# A nanobody against an archaeal cyclophilin-like protein

The target was a cyclophilin TM1367-like domain-containing protein from a Candidatus Helarchaeota archaeon, and its sequence may represent just one domain. The site combined a short helix, neighboring strands and several loops.

Target sequence: MVRTKAPRTVERILAKLPVTGRVSKQQHQLNLTIGIKMGKEKATAQAKAGDIAYWPMGDAISIFLDDMEPYGGINVIGNITSNLDRLMNLRLGTSLKINKK

The binder was a nanobody, numbered here sequentially along its chain.

Starting sequence: QVQLQESGGGLVQPGGSLRLSCTASESSSSIKGMGWYRQISGKERELVARISMTYDYTDYSDSVKGRFTITRDNTKNTVYLQMNSLKRGDTAVYYCNALLLIDYLFTQIWGQGTQVTVSS

Predicted complex (target, then binder):
Amino acid sequence: MVRTKAPRTVERILAKLPVTGRVSKQQHQLNLTIGIKMGKEKATAQAKAGDIAYWPMGDAISIFLDDMEPYGGINVIGNITSNLDRLMNLRLGTSLKINKK
Amino acid sequence: QVQLQESGGGLVQPGGSLRLSCTASESSSSIKGMGWYRQISGKERELVARISMTYDYTDYSDSVKGRFTITRDNTKNTVYLQMNSLKRGDTAVYYCNALLLIDYLFTQIWGQGTQVTVSS
Repeated sequence: MVRTKAPRTVERILAKLPVTGRVSKQQHQLNLTIGIKMGKEKATAQAKAGDIAYWPMGDAISIFLDDMEPYGGINVIGNITSNLDRLMNLRLGTSLKINKK
Repeated sequence: QVQLQESGGGLVQPGGSLRLSCTASESSSSIKGMGWYRQISGKERELVARISMTYDYTDYSDSVKGRFTITRDNTKNTVYLQMNSLKRGDTAVYYCNALLLIDYLFTQIWGQGTQVTVSS
């Protein structure tokens, strides 16, 4: 995660880890609800393929599989460097767990 | 099936005000966000304003900041758009929009639209 873009968002996410949730989706956006209920922090209206962000409208960590305009702004916190194509094939409702390193 | 009903459009002079309403036909538990888009003749539909139905979050296009205010009333499943200081360039069909989460899929639904015309 990139702390300098959205440091308060990153801190809130880290405090919640580990978190387990079910995948939800829209178009090129995969989401895992995390329940931190934050607003915008240095938000952008334009997602790029590989972006990892907090998405306030869904109260979720979102992974963007392609360039898109999300429903609402997103707090970008990092990017995916590998396995993007595996994420494209995830089924709705799959359980995922997010841990610290 | 959730349906959206807009009202409040009409003809107004430049500098005037209008208030749009949009009511969802059912309880808001699946509805995560609602908002307003507009389509100016000859252009693509564009965001005007958006509000979360679950917590304190709003989003405005730059062209309406300071002039338009979106609010909600969850007891009535309704969002409102207060449009002040209207300009001729605000003439458009205004569409209500909602973001739903059903069975792990986010989808958007749209109202039929209401015409706002700013003219002397």

Its CDR2 loop lay against the target's Lys37, Lys40, Pro56 and Met57, while CDR3 reached Tyr71, Trp55 and the strand around Lys25. Each variant was compared with the parent sequence, meaning the best design up to that point. All structures and shifts in binding came from computation, and no experiment checked them.

## Around the target's Tyr71 and Met57

The first mutation, Asn97→Ile in CDR3, was predicted to weaken binding. Asparagine had both rested against the target's Tyr71 and hydrogen-bonded to it. Isoleucine kept the packing, but a hydrocarbon side chain cannot make that bond, which probably accounted for the loss.

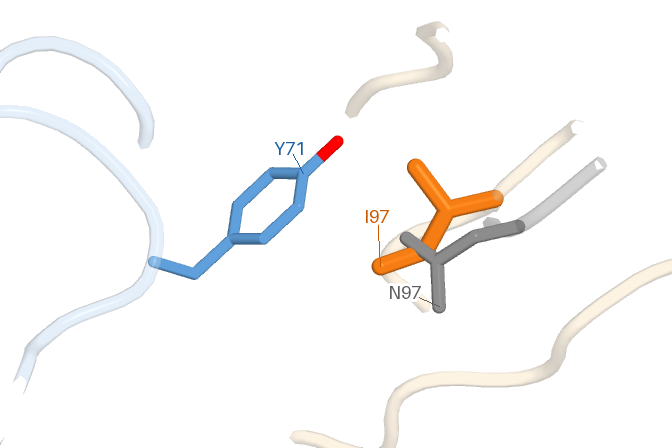
Asn97→Ile beside the target's Tyr71, with the old side chain gray, the new one orange and the target blue. Only one of the repeated predictions is pictured each time, with dashes for its possible hydrogen bonds; only those that persist from model to model count as bonds in the text.

A variant pairing Tyr57→Asp in CDR2 with Ala98→Trp in CDR3 was less likely to bind, by the model. Tyrosine had covered the target's Lys40, Pro56 and Met57, whereas aspartate only grazed Lys40. Alanine had brushed the target's Tyr71, and the much larger tryptophan found no lasting contact. This variant alone could not apportion the blame.

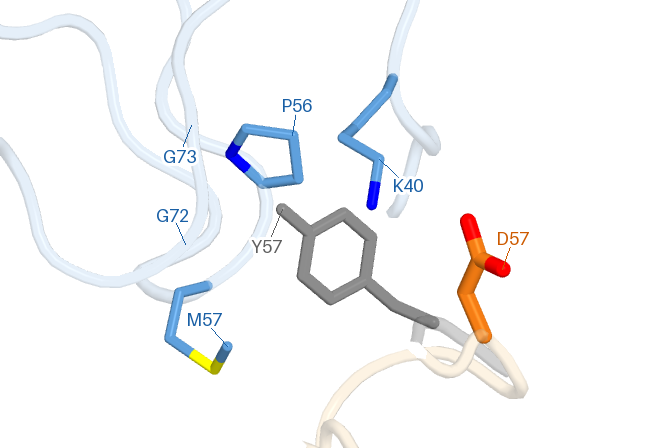
Tyr57→Asp with the target's Lys40, Pro56 and Met57.

Gly33→Thr, in CDR1, was predicted to impair binding. Glycine had sat at the fringe of the target's Met57 and Tyr71. With threonine, the model could not place the nanobody reliably, so crowding by the added side chain remained only a guess.

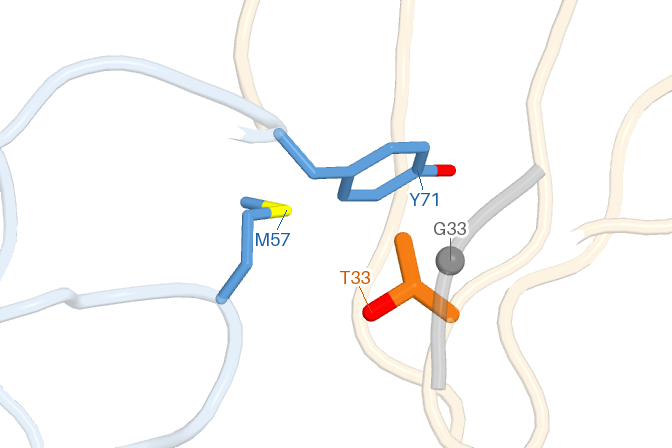
Gly33→Thr near the target's Met57 and Tyr71.

Leu99→Phe, in CDR3, was inferior by the score. Leucine had nestled against the target's Trp55 and Tyr71. Phenylalanine retained both and reached Gln26, but the binder's Tyr55 lost its hydrogen bond to the backbone of the target's Met38. The larger ring may have nudged the nanobody out of position.

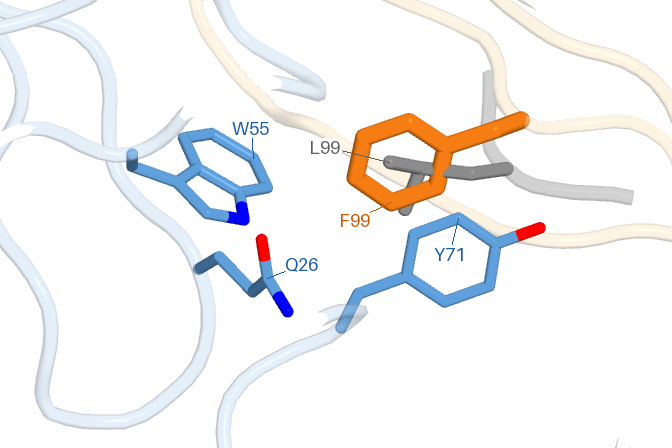
Leu99→Phe among the target's Gln26, Trp55 and Tyr71.

Tyr57→Asp, taken alone, left predicted binding about the same. Aspartate gave up the target's Pro56 and Met57 but formed a salt bridge with Lys40, which also gained a hydrogen bond from the backbone of the binder's Thr58. Meanwhile, the binder's Tyr55 lost its bonds to the target backbone. These changes apparently balanced, suggesting that Ala98→Trp had been the liability in the earlier pair. The parent sequence was retained.

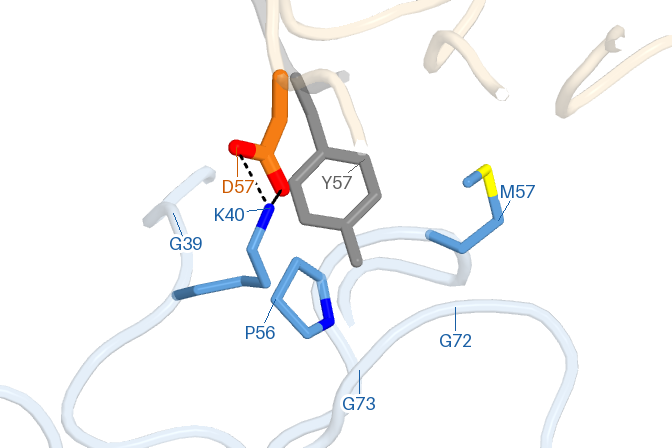
Tyr57→Asp alongside the target's Gly39, Lys40, Pro56 and Met57.

Leu99→Thr was predicted to destabilize the complex severely. No trustworthy pose emerged, so the new contacts could not be read. Threonine is shorter and more polar, and it plausibly could not replace leucine against the target's Trp55 and Tyr71. Taken with phenylalanine, this pointed to a need for a medium-sized hydrophobic residue.

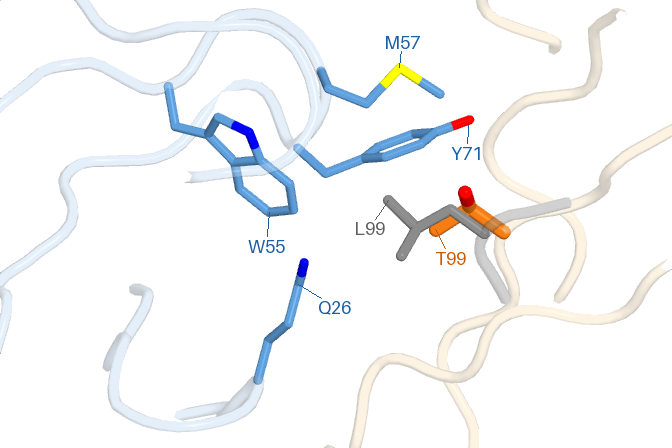
Leu99→Thr by the target's Trp55 and Tyr71.

## CDR2 and the Lys37–Lys40 loop

With Asp59→Gln in CDR2, the model found binding less likely. The neutral amide surrendered aspartate's salt bridge to the target's Lys40 and hydrogen-bonded to Glu69 instead. Contacts shifted as far away as CDR3, where the binder's Tyr104 exchanged its backbone bond with the target's Lys25 for bonds to Arg22 and Ser24. The charge pair may have helped hold the whole nanobody in register.

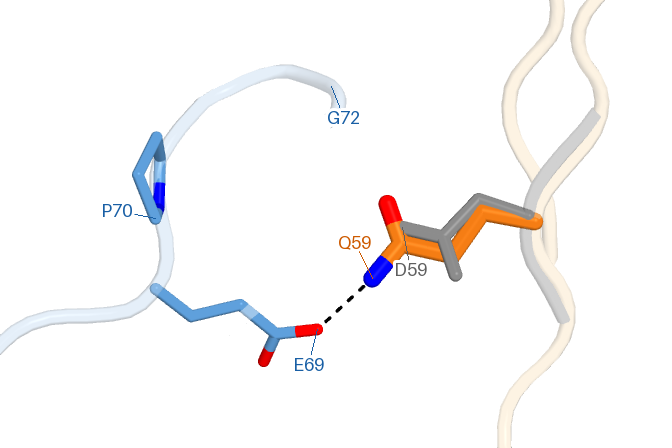
Asp59→Gln near the target's Glu69, Pro70 and Gly72, with the old binder superimposed on the new pose.

Tyr57→Ser was predicted to weaken binding. Serine made no persistent contact where tyrosine had spanned the target's Lys40, Pro56 and Met57, and the binder's Tyr55 switched a backbone partner from the target's Met38 to Met57. Unlike aspartate, serine had no charge to offer Lys40, which could explain why the missing ring went uncompensated.

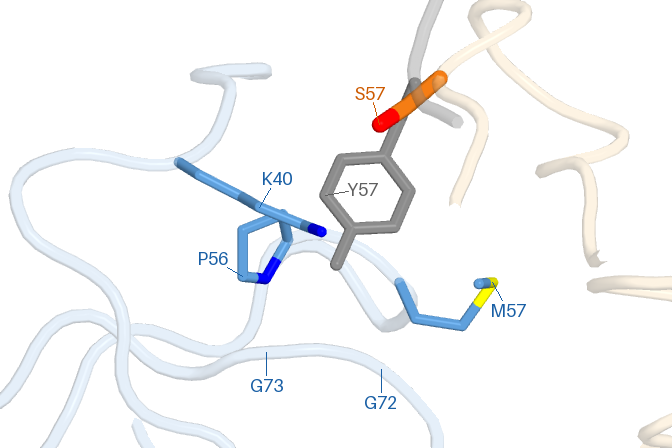
Tyr57→Ser with the target's Lys40, Pro56 and Met57.

Together, Lys32→Phe in CDR1 and Tyr55→Phe in CDR2 were predicted to improve binding. Lysine had scarcely reached the target's Met57, while its replacement lay against Gly58. At binder position 55, removing the hydroxyl ended the hydrogen bonds to the backbone of the target's Met38 and Pro56, but the ring stayed on Lys37 and Pro56 and added packing on Met38. Extra nonpolar contact may have outweighed the lost bonds, although neither mutation could be credited separately. Both entered the parent sequence.

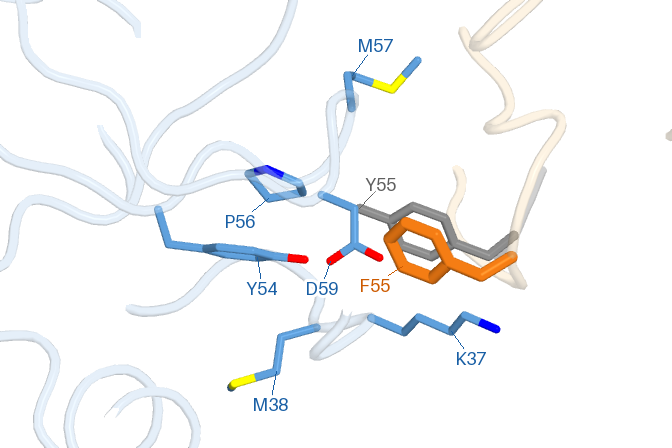
Tyr55→Phe against the target's Lys37, Met38 and Pro56.

Arg50→Leu, in CDR2, was predicted to strengthen binding further. In the parent sequence, arginine lay on the target's Tyr71 and Gly72 without a salt bridge. Leucine packed on Met57 and Tyr71, and the binder's Asp59 gained a hydrogen bond to the backbone of the target's Gly73. A compact hydrophobic residue probably suited this spot better than a partly buried charge. Leu50 was carried forward.

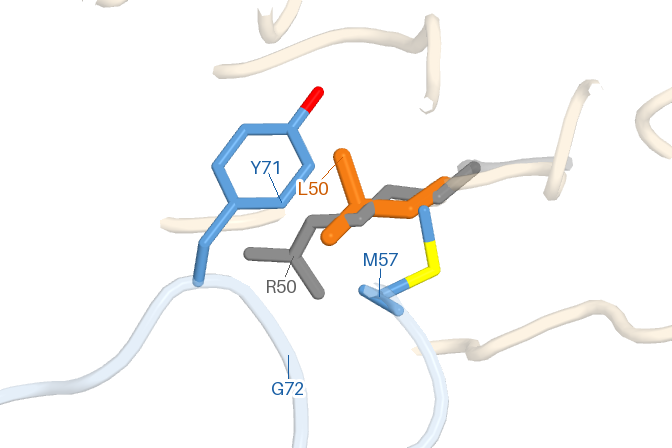
Arg50→Leu among the target's Met57, Tyr71 and Gly72.

## The Lys25 strand and the Pro56–Gly58 helix

Combining Thr54→Asn in CDR2 with Phe106→Lys in CDR3 made the variant far inferior by the score. Threonine's faint contact with the target's Lys37 disappeared. Lysine preserved phenylalanine's backbone bond to the target's Lys25 and its packing on Gln26 and Trp55, but lost Ser24. A new bond from the binder's Gly33 backbone to the target's Tyr71 did not rescue it. Trading an aromatic ring for a charge seemed the likelier cause, though the mutations were not separated.

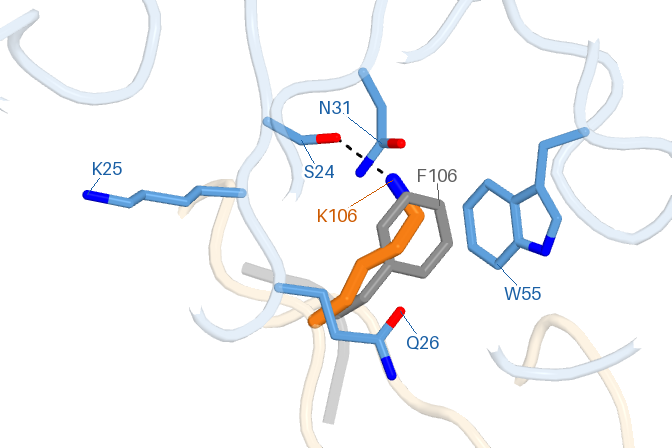
Phe106→Lys beside the target's Ser24, Lys25, Gln26 and Trp55.

Tyr57→Leu in CDR2 with Gln108→Ser in CDR3 was predicted to impair binding. Leucine held the target's Pro56 and Met57 but lacked tyrosine's reach to Gly39 and Lys40. Serine merely skimmed the target's Gln26 and Tyr71, where glutamine had leaned on Tyr71, and the binder's Leu50 slipped off the target's Met57. Either shortened side chain could have been responsible.

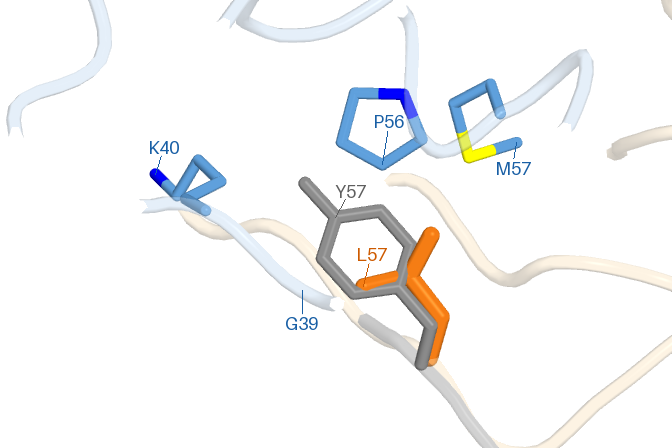
Tyr57→Leu with the target's Gly39, Lys40, Pro56 and Met57.

Leu50→Phe was predicted to destabilize the complex. The ring kept the target's Met57 but lost Tyr71. Some contacts formed elsewhere, while the binder's Phe55 left the target's Pro56 and the binder's Tyr57 left Lys40. Hydrophobicity alone apparently was not enough, and the rigid ring may have unsettled CDR2.

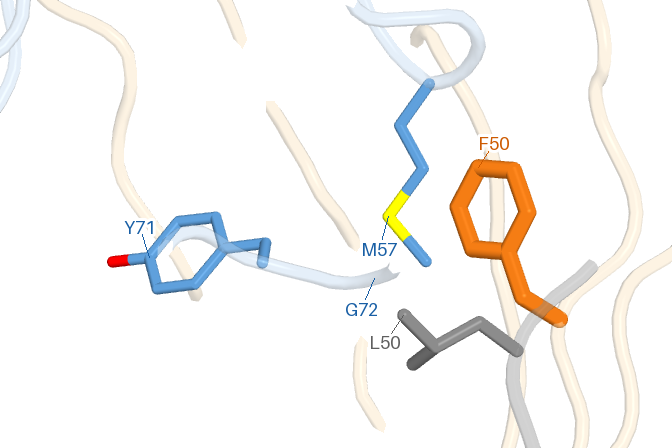
Leu50→Phe near the target's Met57, Tyr71 and Gly72.

The CDR2 variant Ser52→Asp was less likely to bind, by the model. Serine had tucked against the target's Met57, which aspartate hardly touched, and the binder's Phe55 drew away from the target's Met38 and Pro56. A carboxylate is costly to strip of water, and methionine presumably offered little in return.

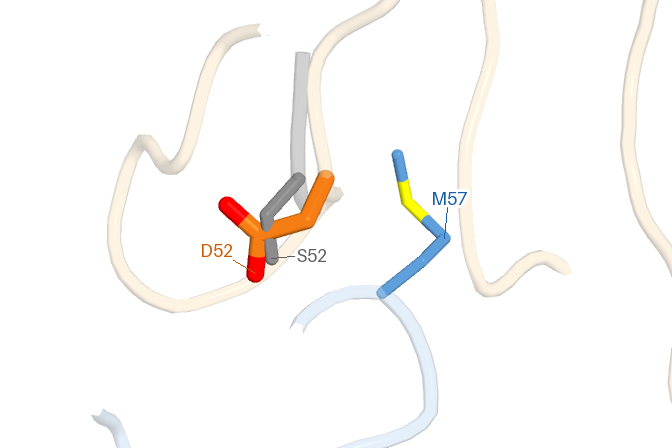
Ser52→Asp next to the target's Met57.

Phe55→Leu together with Tyr57→Ala was predicted to weaken binding greatly. Leucine still met the target's Lys37 and Pro56 but missed Met38. Alanine kept no stable hold on tyrosine's former partners, Gly39, Lys40, Pro56 and Met57. Removing both rings probably stripped away too much of the CDR2 surface, with the share of each unknown.

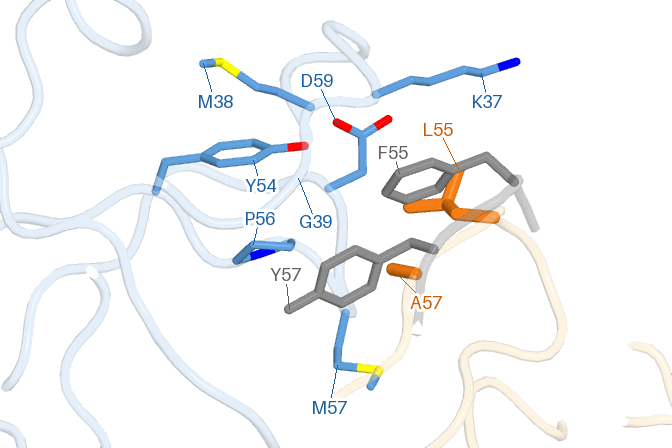
Phe55→Leu and Tyr57→Ala facing the target's Lys37, Met38, Gly39, Pro56 and Met57.

Phe106→Trp, in CDR3, was predicted to stabilize the complex. Tryptophan retained the backbone bond with the target's Lys25 and the packing on Ser24, Gln26 and Trp55. It also spread onto Lys25 and Gly58 and hydrogen-bonded to Ser24. The indole, broader than a phenyl ring and carrying a hydrogen-bond donor, appeared well suited to this partly polar surface. The mutation was kept.

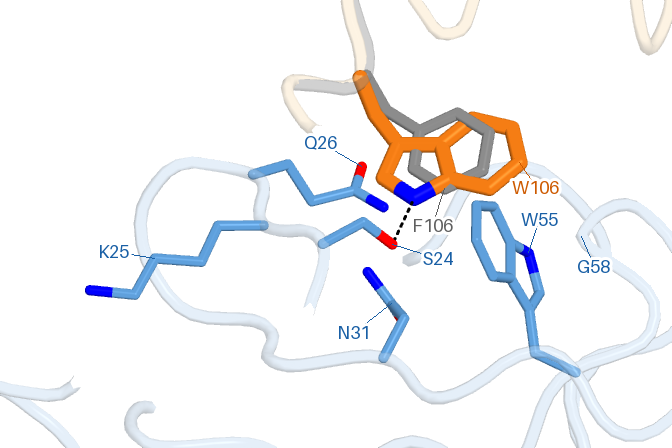
Phe106→Trp among the target's Ser24, Lys25, Gln26, Trp55 and Gly58.

## The whole interface

The best design carried Lys32→Phe, Arg50→Leu, Tyr55→Phe and Phe106→Trp. It was far superior to the starting nanobody by the score, and its interface was modelled with confidence.

Final sequence: QVQLQESGGGLVQPGGSLRLSCTASESSSSIFGMGWYRQISGKERELVALISMTFDYTDYSDSVKGRFTITRDNTKNTVYLQMNSLKRGDTAVYYCNALLLIDYLWTQIWGQGTQVTVSS

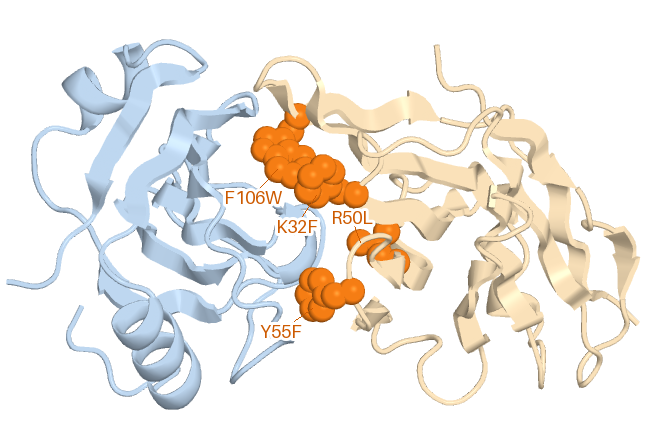
The final complex, with the target pale blue, the binder pale orange and the side chains that differ from the start as orange spheres.

In CDR3, the predictions favored tryptophan at 106 against the target's Ser24–Gln26 strand, leucine at 99 against Trp55 and Tyr71, and a hydrogen-bonding asparagine at 97 for Tyr71. The binder's Tyr104 and Gln108 also contributed contacts, though neither was mutated alone.

In CDR2, they favored leucine at 50 on the target's Met57 and Tyr71, and a negative charge at 59 for Lys40. Binder position 57 did best with a side chain that engaged Lys40, through either tyrosine's packing or aspartate's charge. Phenylalanine at 55 was favored together with phenylalanine at 32, although the latter was not among the final model's main contacts.

The predictions argued against enlarging Gly33 or Ala98, putting phenylalanine at 50 or 99 or threonine at 99, and placing an acid at 52. Small neutral residues at 57 and, less certainly, lysine at 106 were also disfavored. Overall, they favored closely fitted hydrophobic side chains, with polar groups placed where the target offered a partner.